A nanobody against a bacterial stress-response A/B barrel protein

The target is a bacterial stress-response A/B barrel domain-containing protein: MIKHLVLFQFKEPKLKALDEAAAQLKALLGVVPSLRSMEVGVDFVKSERSMDLSLIATFDDEAGLEAYIHHPAHQEVATFIKAHALLSKACDYQF

The starting binder is a nanobody, numbered sequentially along its chain: EVQLVESGGGLVQPGGSLRLSCAASGRTSSIYSVGWFRQAPGQEREFVALILLSNGATDYSDSAKGRFTISRDNAKNTVYLQMNSLKPEDTGVYFCAARERDSDDLSYWGQGTQVTVSS

Every structure and binding outcome here comes from computational prediction, and none has been measured.

1. Say we engineer leucine 52 to glutamate and leucine 106 to isoleucine into the binder. Gain, loss, or no real change in binding? Prediction: loss. In the parent, our best design so far, Leu52 of CDR2 rests against target Glu62, Ala63 and Glu66, while Leu106 of CDR3 meets target His70 and Gln75. The variant cannot be placed reliably. A glutamate beside two target glutamates may be repelled, though either mutation could be responsible.

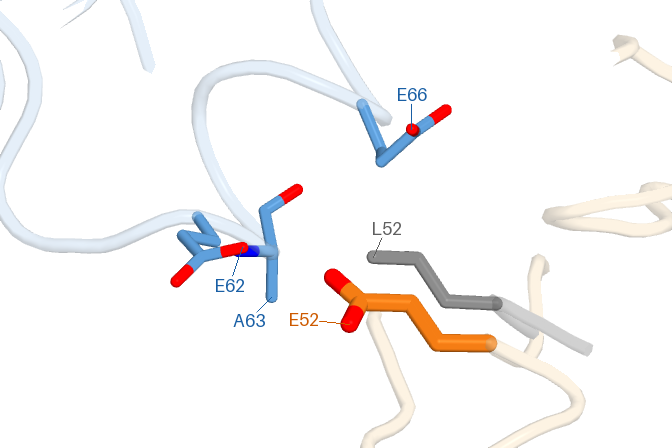
Leucine 52 to glutamate near target Glu62, Ala63 and Glu66, with the old side chain gray, the new one orange and the target's residues blue. In every panel, a dashed line is a polar contact in that particular model; the discussion ignores those that don't recur across predictions.

2. Do leucine 52 to isoleucine and aspartate 104 to tyrosine leave the target more firmly bound? Prediction: yes, far more firmly. Ile52 keeps target Glu62 and Glu66 but leaves Ala63, and binder Phe47 loses target Ala67. In CDR3, Asp104 only grazes target Ile69, whereas Tyr104 lies against target Ala78. Covering that small nonpolar helix residue with a ring may help, but the mutations share the credit. This variant becomes the parent.

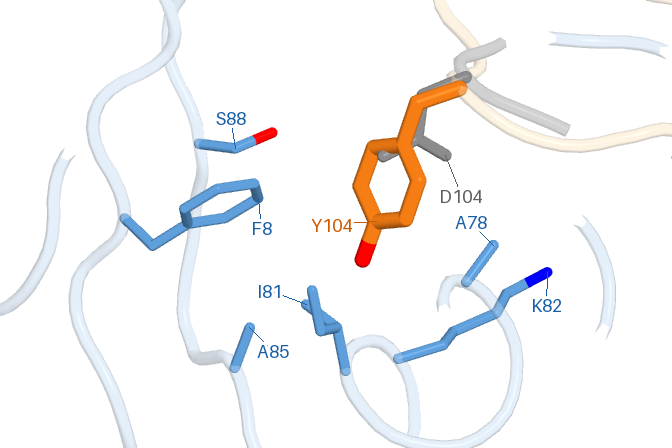
Aspartate 104 to tyrosine, with target Ala78, Ile81 and Lys82.

3. Do tyrosine 32 to leucine, threonine 58 to proline and leucine 106 to valine improve affinity? Prediction: no, affinity drops sharply. The parent's Tyr32, in CDR1, hydrogen-bonds to target Glu62 and leans on Glu66, while Thr58 skims target Ala63. No dependable complex emerges. Losing the ring, constraining the backbone with proline and shortening the reach toward target His70 and Gln75 are all plausible causes.

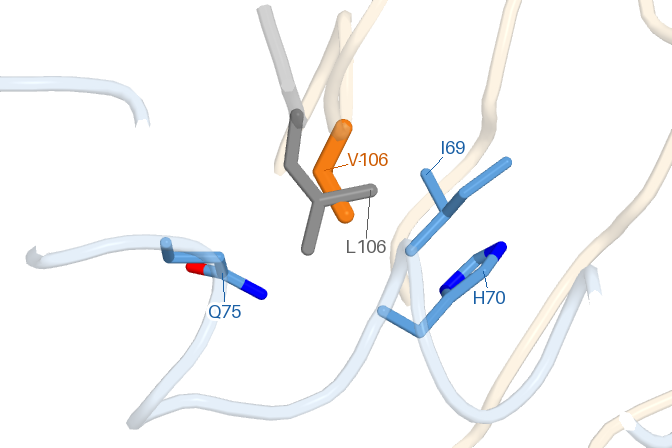
Leucine 106 to valine, with target Ile69, His70 and Gln75.

4. Is binding lost with aspartate 59 to asparagine and arginine 99 to phenylalanine? Prediction: no, it is gained. In CDR2, Asn59 adds target Gly64 to the existing Ala63 and Ala67 contacts. In CDR3, Phe99 gives up arginine's salt bridge to target Glu66 and contact with Ile69, and settles against His70. Binder Ser33 and Phe47 release that histidine, Phe47 picks up target Ala67 and His71, and Ile52 regains Ala63 as Leu50 leaves Ala67. Perhaps ring against ring suits this spot better than a charge pair. We adopt this variant as the parent.

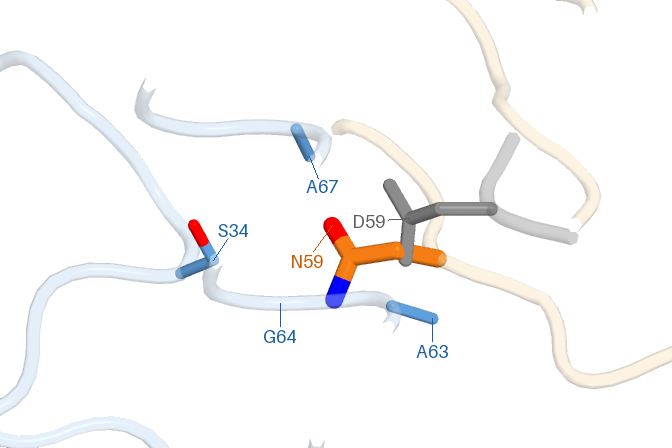
Aspartate 59 to asparagine, with target Ala63, Gly64 and Ala67.

5. Rate asparagine 59 to aspartate with phenylalanine 99 to tyrosine: helps, hurts, or neutral? Prediction: hurts badly. Asp59 still meets target Ala63, Gly64 and Ala67, and Tyr99 still meets target His70, so the contacts do not explain the loss. Burying a new hydroxyl or charge without a partner is one possibility.

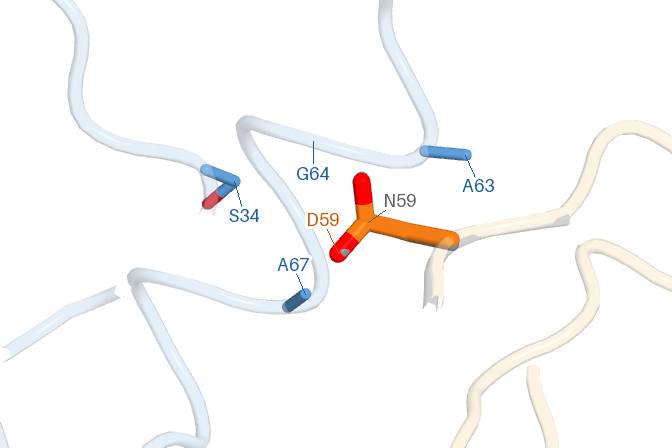
Asparagine 59 to aspartate, with target Ala63, Gly64 and Ala67.

6. Say we introduce tyrosine 32 to lysine, asparagine 59 to aspartate and phenylalanine 99 to arginine. Gain, loss, or no real change? Prediction: a large loss. Lys32 turns a hydrogen bond with target Glu62 into a salt bridge, and Arg99 bridges to target Glu66 again. However, Asp59 keeps only target Ala67, and binder Phe47 slips from target Ala67 and His71 back to His70. The new salt bridges apparently cannot repay the lost rings and packing.

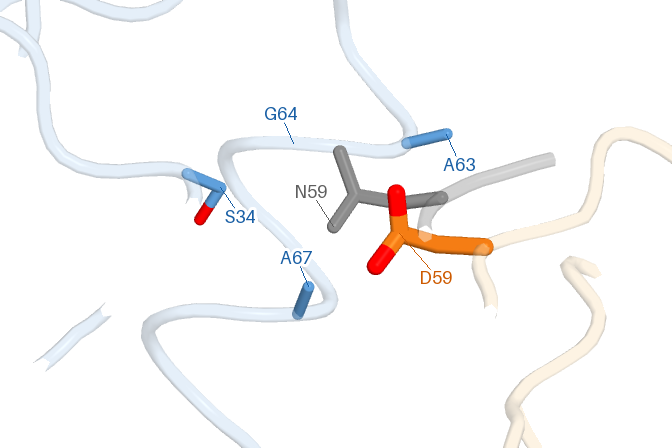
Asparagine 59 to aspartate, alongside target Ser34, Ala63, Gly64 and Ala67.

7. Is the target held more firmly after leucine 50 to glutamine and serine 103 to threonine? Prediction: no, far less firmly. The parent's Leu50, in CDR2, presses against target Glu66, while Ser103 hardly reaches target His70. The variant's position is uncertain. Leucine may cover the carbon stem of the glutamate in a way that polar glutamine cannot.

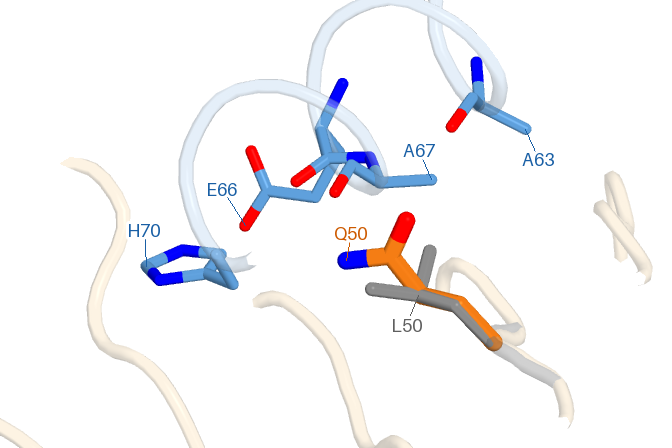
Leucine 50 to glutamine, overlaid on the parent's pose, with target Glu66, Ala67 and His70.

8. Does affinity improve with asparagine 59 to aspartate, phenylalanine 99 to arginine and tyrosine 104 to isoleucine? Prediction: no, it drops. Tyr104 only brushes target His74 in this parent, whereas Ile104 contacts target Ala78 and makes a backbone hydrogen bond to Gln75. Arg99 again pairs with target Glu66, but binder Arg101 loses its salt bridge to target Glu62, and Phe47 loses His71. Local gains seem to be outweighed elsewhere.

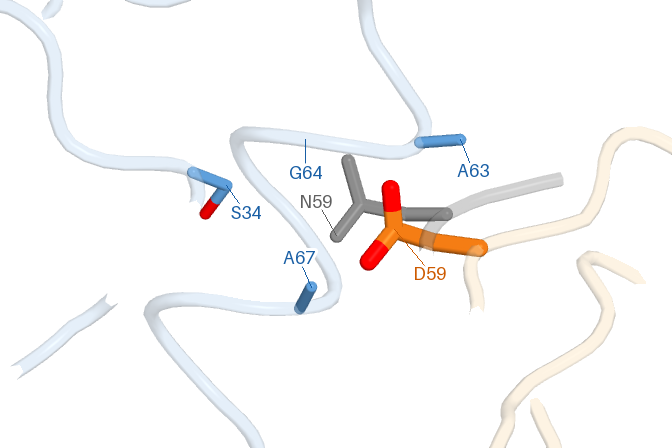
Asparagine 59 to aspartate, near target Ala63, Gly64 and Ala67.

9. Is binding lost with serine 33 to methionine, asparagine 59 to tryptophan and tyrosine 104 to glutamine? Prediction: yes, it declines steeply. The parent's Ser33, in CDR1, hydrogen-bonds to target Glu66, and Asn59 sits close against the helix at target Gly64. No trustworthy arrangement is found. Methionine removes the hydroxyl, and both it and tryptophan may be too bulky here.

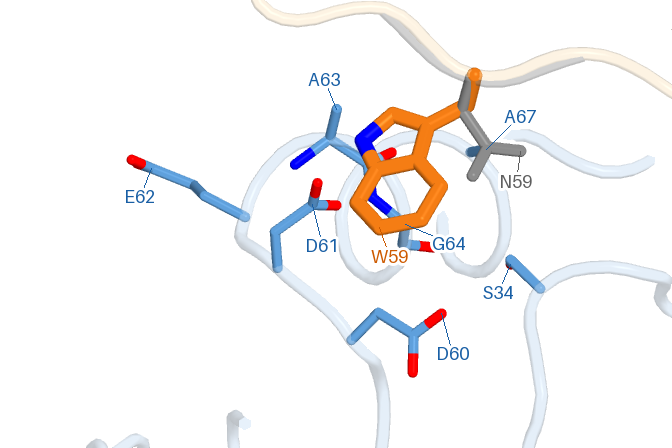
Asparagine 59 to tryptophan, overlaid on the parent's pose, with target Asp60 through Gly64 and Ala67.

10. How do alanine 57 to serine and phenylalanine 99 to arginine rate: helpful, harmful, or neutral? Prediction: harmful. In CDR2, Ser57 grazes target Ala63 just as alanine does. Arg99 exchanges target His70 for Glu66 and Ile69, while binder Phe47, Ile52 and Asn59 lose target His71, Ala63 and Gly64, respectively. Since Asn59 is retained this time, suspicion falls mainly on replacing Phe99.

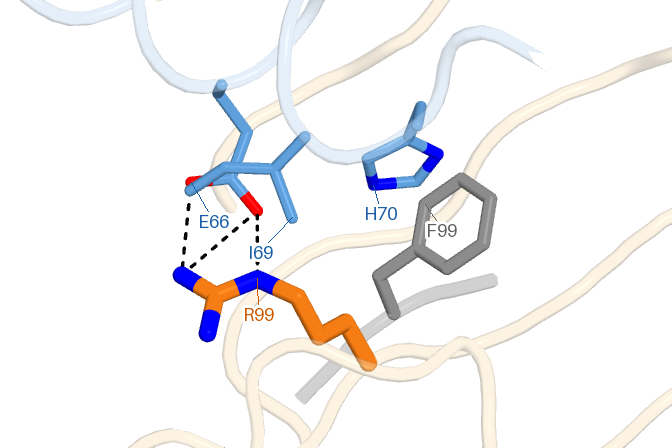
Phenylalanine 99 to arginine, with target Glu66, Ile69 and His70.

11. Suppose we build in alanine 57 to glycine, threonine 58 to serine and asparagine 59 to aspartate. Gain, loss, or no real change? Prediction: no real change. Binder positions 57 and 58 still only skim target Ala63, and Asp59 keeps all of asparagine's neighbors. Aspartate seems tolerable here, which points toward Tyr99 as the trouble in variant 5. The parent stays.

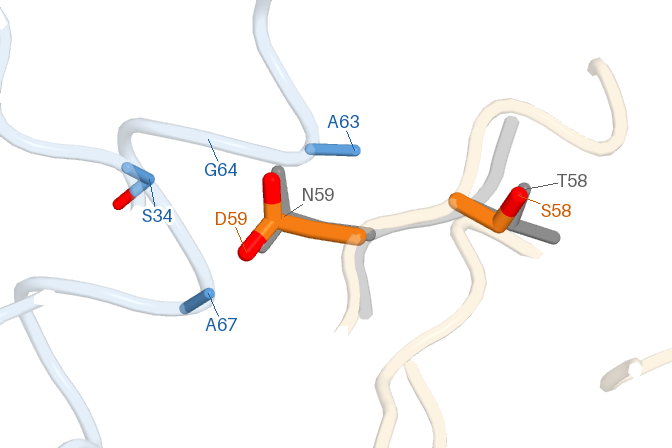
Asparagine 59 to aspartate and threonine 58 to serine, with target Ala63, Gly64 and Ala67.

12. Do asparagine 55 to serine, alanine 57 to glycine and asparagine 59 to aspartate tighten the hold on the target? Prediction: no, it is about as firm. Binder position 55 makes no lasting contact either way, and 57 remains peripheral. Asp59 preserves the helix contacts and approaches the like-charged target Asp61 without evident cost. Again the parent stays.

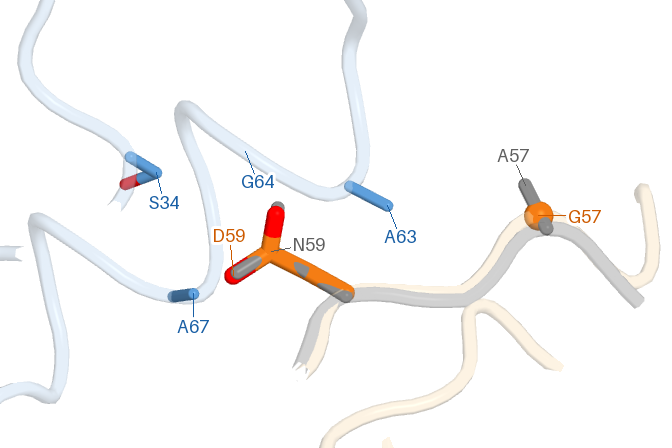
Asparagine 59 to aspartate and alanine 57 to glycine, with target Ala63, Gly64 and Ala67.

13. Would leucine 50 to serine, threonine 58 to asparagine and arginine 101 to glycine raise affinity? Prediction: no, it falls a long way. The variant finds no convincing placement. It sheds both the leucine that covers target Glu66 and the CDR3 arginine that pairs with target Glu62, and either could matter.

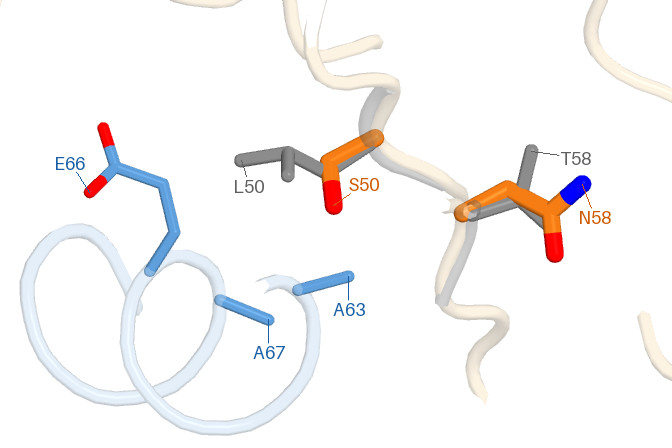
Leucine 50 to serine and threonine 58 to asparagine, overlaid on the parent's pose, with target Ala63, Glu66 and Ala67.

14. Do we lose binding with leucine 50 to glutamine, phenylalanine 99 to tryptophan and tyrosine 104 to lysine? Prediction: yes, heavily. With no reliable complex, we can only reason from the parent. Gln50 again puts a polar group where leucine meets target Glu66, tryptophan may crowd target His70, and lysine brings charge near target His74.

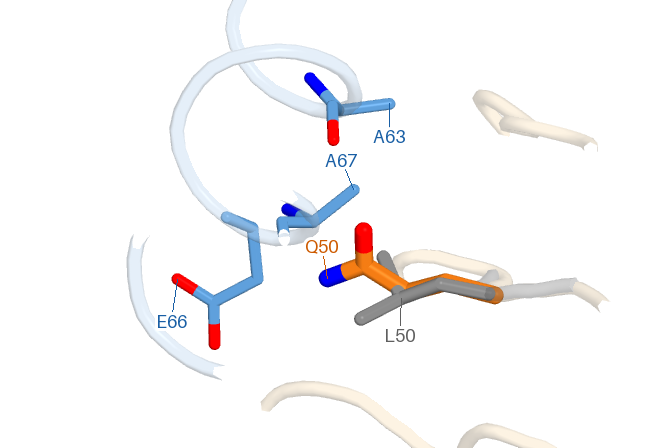
Leucine 50 to glutamine, overlaid on the parent's pose, with target Ala63, Glu66 and Ala67.

15. Rate tyrosine 32 to phenylalanine, leucine 50 to valine and arginine 101 to methionine: helps, hurts, or neutral? Prediction: hurts greatly. The binding geometry is left unresolved. The parent's hydrogen bond and salt bridge to target Glu62 are removed together. Valine is also shorter than leucine, so being nonpolar may not suffice beside target Glu66.

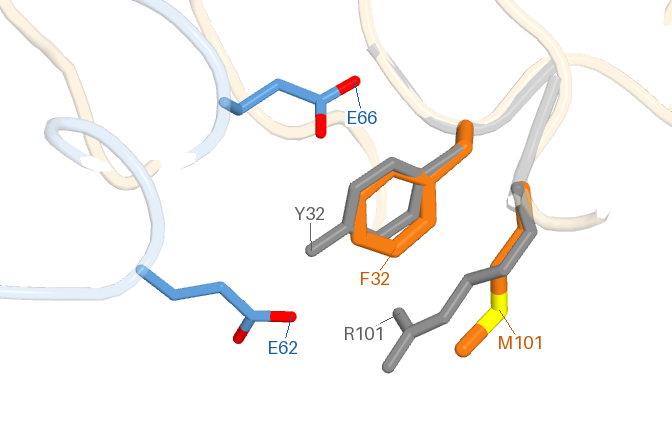
Tyrosine 32 to phenylalanine and arginine 101 to methionine, overlaid on the parent's pose, with target Glu62 and Glu66.

16. Say we combine tyrosine 32 to phenylalanine, alanine 57 to glycine and aspartate 105 to phenylalanine. Gain, loss, or no real change? Prediction: gain. Phe32 stays against target Glu66 without the hydrogen bond to Glu62, so that bond looks dispensable. Gly57 remains marginal. In CDR3, the parent's Asp105 has no stable partner, whereas Phe105 lies across target Ala78 and Lys82, and binder Tyr104 gains a backbone hydrogen bond to target Gln75. The added nonpolar contact is a likely contributor, though untested alone. This variant is our new parent.

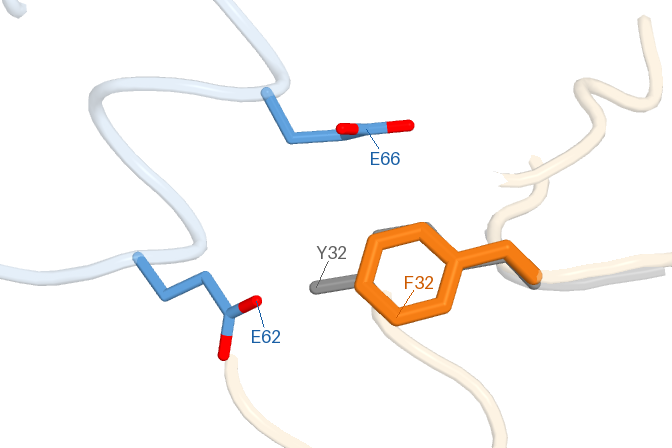
Tyrosine 32 to phenylalanine, with target Glu62 and Glu66.

17. Is the target bound more firmly with asparagine 59 to aspartate, phenylalanine 99 to arginine and phenylalanine 105 to proline? Prediction: no, much less firmly. Asp59 keeps only target Ala63 and nears Asp61. Pro105 retains target Ala78 and makes a backbone hydrogen bond to Gln75, but loses Lys82. Arg99 reaches target Glu66, Ile69 and His70, while binder Arg101 loses target Glu62 and Phe47 loses His71. Once more, a salt bridge seems a poor trade for aromatic contacts.

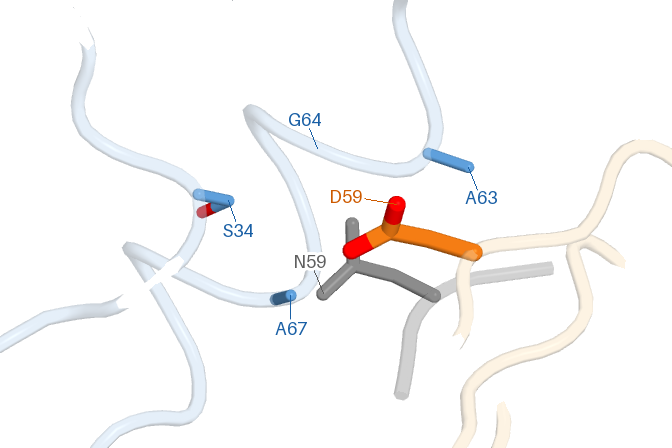
Asparagine 59 to aspartate, beside target Ala63, Gly64 and Ala67.

18. Does affinity benefit from serine 33 to glutamate, glycine 57 to alanine and phenylalanine 99 to isoleucine? Prediction: no, it drops severely. The variant cannot be positioned with any certainty. Glu33 would put a negative charge where serine hydrogen-bonds to target Glu66, and Ile99 offers target His70 no flat ring. Alanine at 57, present in earlier parents, is the least likely cause.

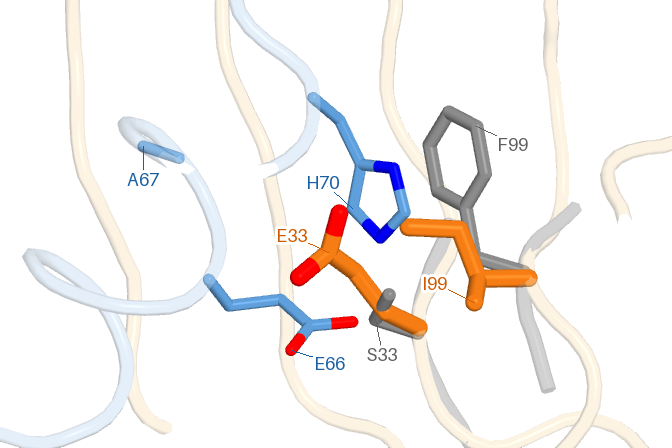
Phenylalanine 99 to isoleucine and serine 33 to glutamate, overlaid on the parent's pose, with target Glu66, Ala67 and His70.

19. Is binding lost with leucine 50 to tryptophan and threonine 58 to isoleucine? Prediction: yes, by a wide margin. No credible complex forms. Thr58 only skirts target Ala63, so the likelier difficulty is fitting tryptophan into leucine's space beside target Glu66.

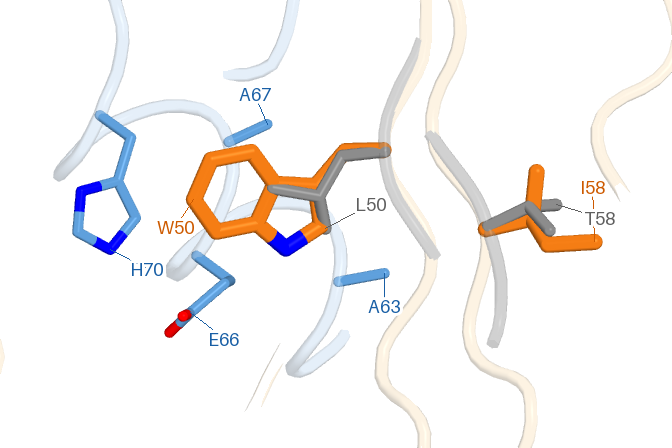
Leucine 50 to tryptophan and threonine 58 to isoleucine, overlaid on the parent's pose, with target Ala63, Glu66, Ala67 and His70.

The best design is variant 16, which has a confidently modelled interface and is predicted to bind far better than the start. It carries Phe32, Ile52, Gly57, Asn59, Phe99, Tyr104 and Phe105: EVQLVESGGGLVQPGGSLRLSCAASGRTSSIFSVGWFRQAPGQEREFVALIILSNGGTNYSDSAKGRFTISRDNAKNTVYLQMNSLKPEDTGVYFCAAFERDSYFLSYWGQGTQVTVSS

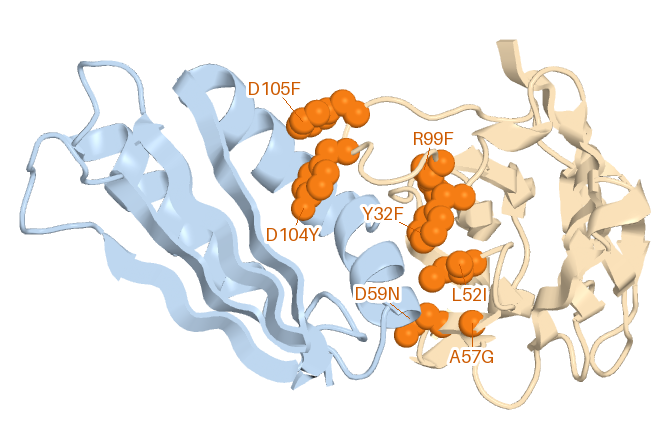
The final complex, target pale blue and binder pale orange, with side chains that differ from the start as orange spheres.

So what does this target want? Along its acidic helix, the predictions favor close packing with a few polar partners. Binder Phe32 and Leu50 cover target Glu66, and Ser33 hydrogen-bonds to it. Ile52 meets target Glu62 and Ala63, and Arg101 forms a salt bridge with Glu62. A compact asparagine at binder position 59 fits over target Ala63, Gly64 and Ala67, with aspartate sometimes tolerated.

Farther along, the predictions favor aromatic rings. Binder Phe99 lies against target His70, and Phe105 against Ala78 and Lys82. Tyr104 contacts target Ile69 and His74 and hydrogen-bonds to His4 and, through the backbone, Gln75. The framework contributes too, with Phe47 on target Ala67 and His71, and Phe37 on Pro72.

The predictions argue against replacing binder Leu50 or Phe99, adding glutamate at 33 or 52, adding bulk at 33 or 59, and removing Arg101. Every variant changes several residues, so each of these preferences remains an inference.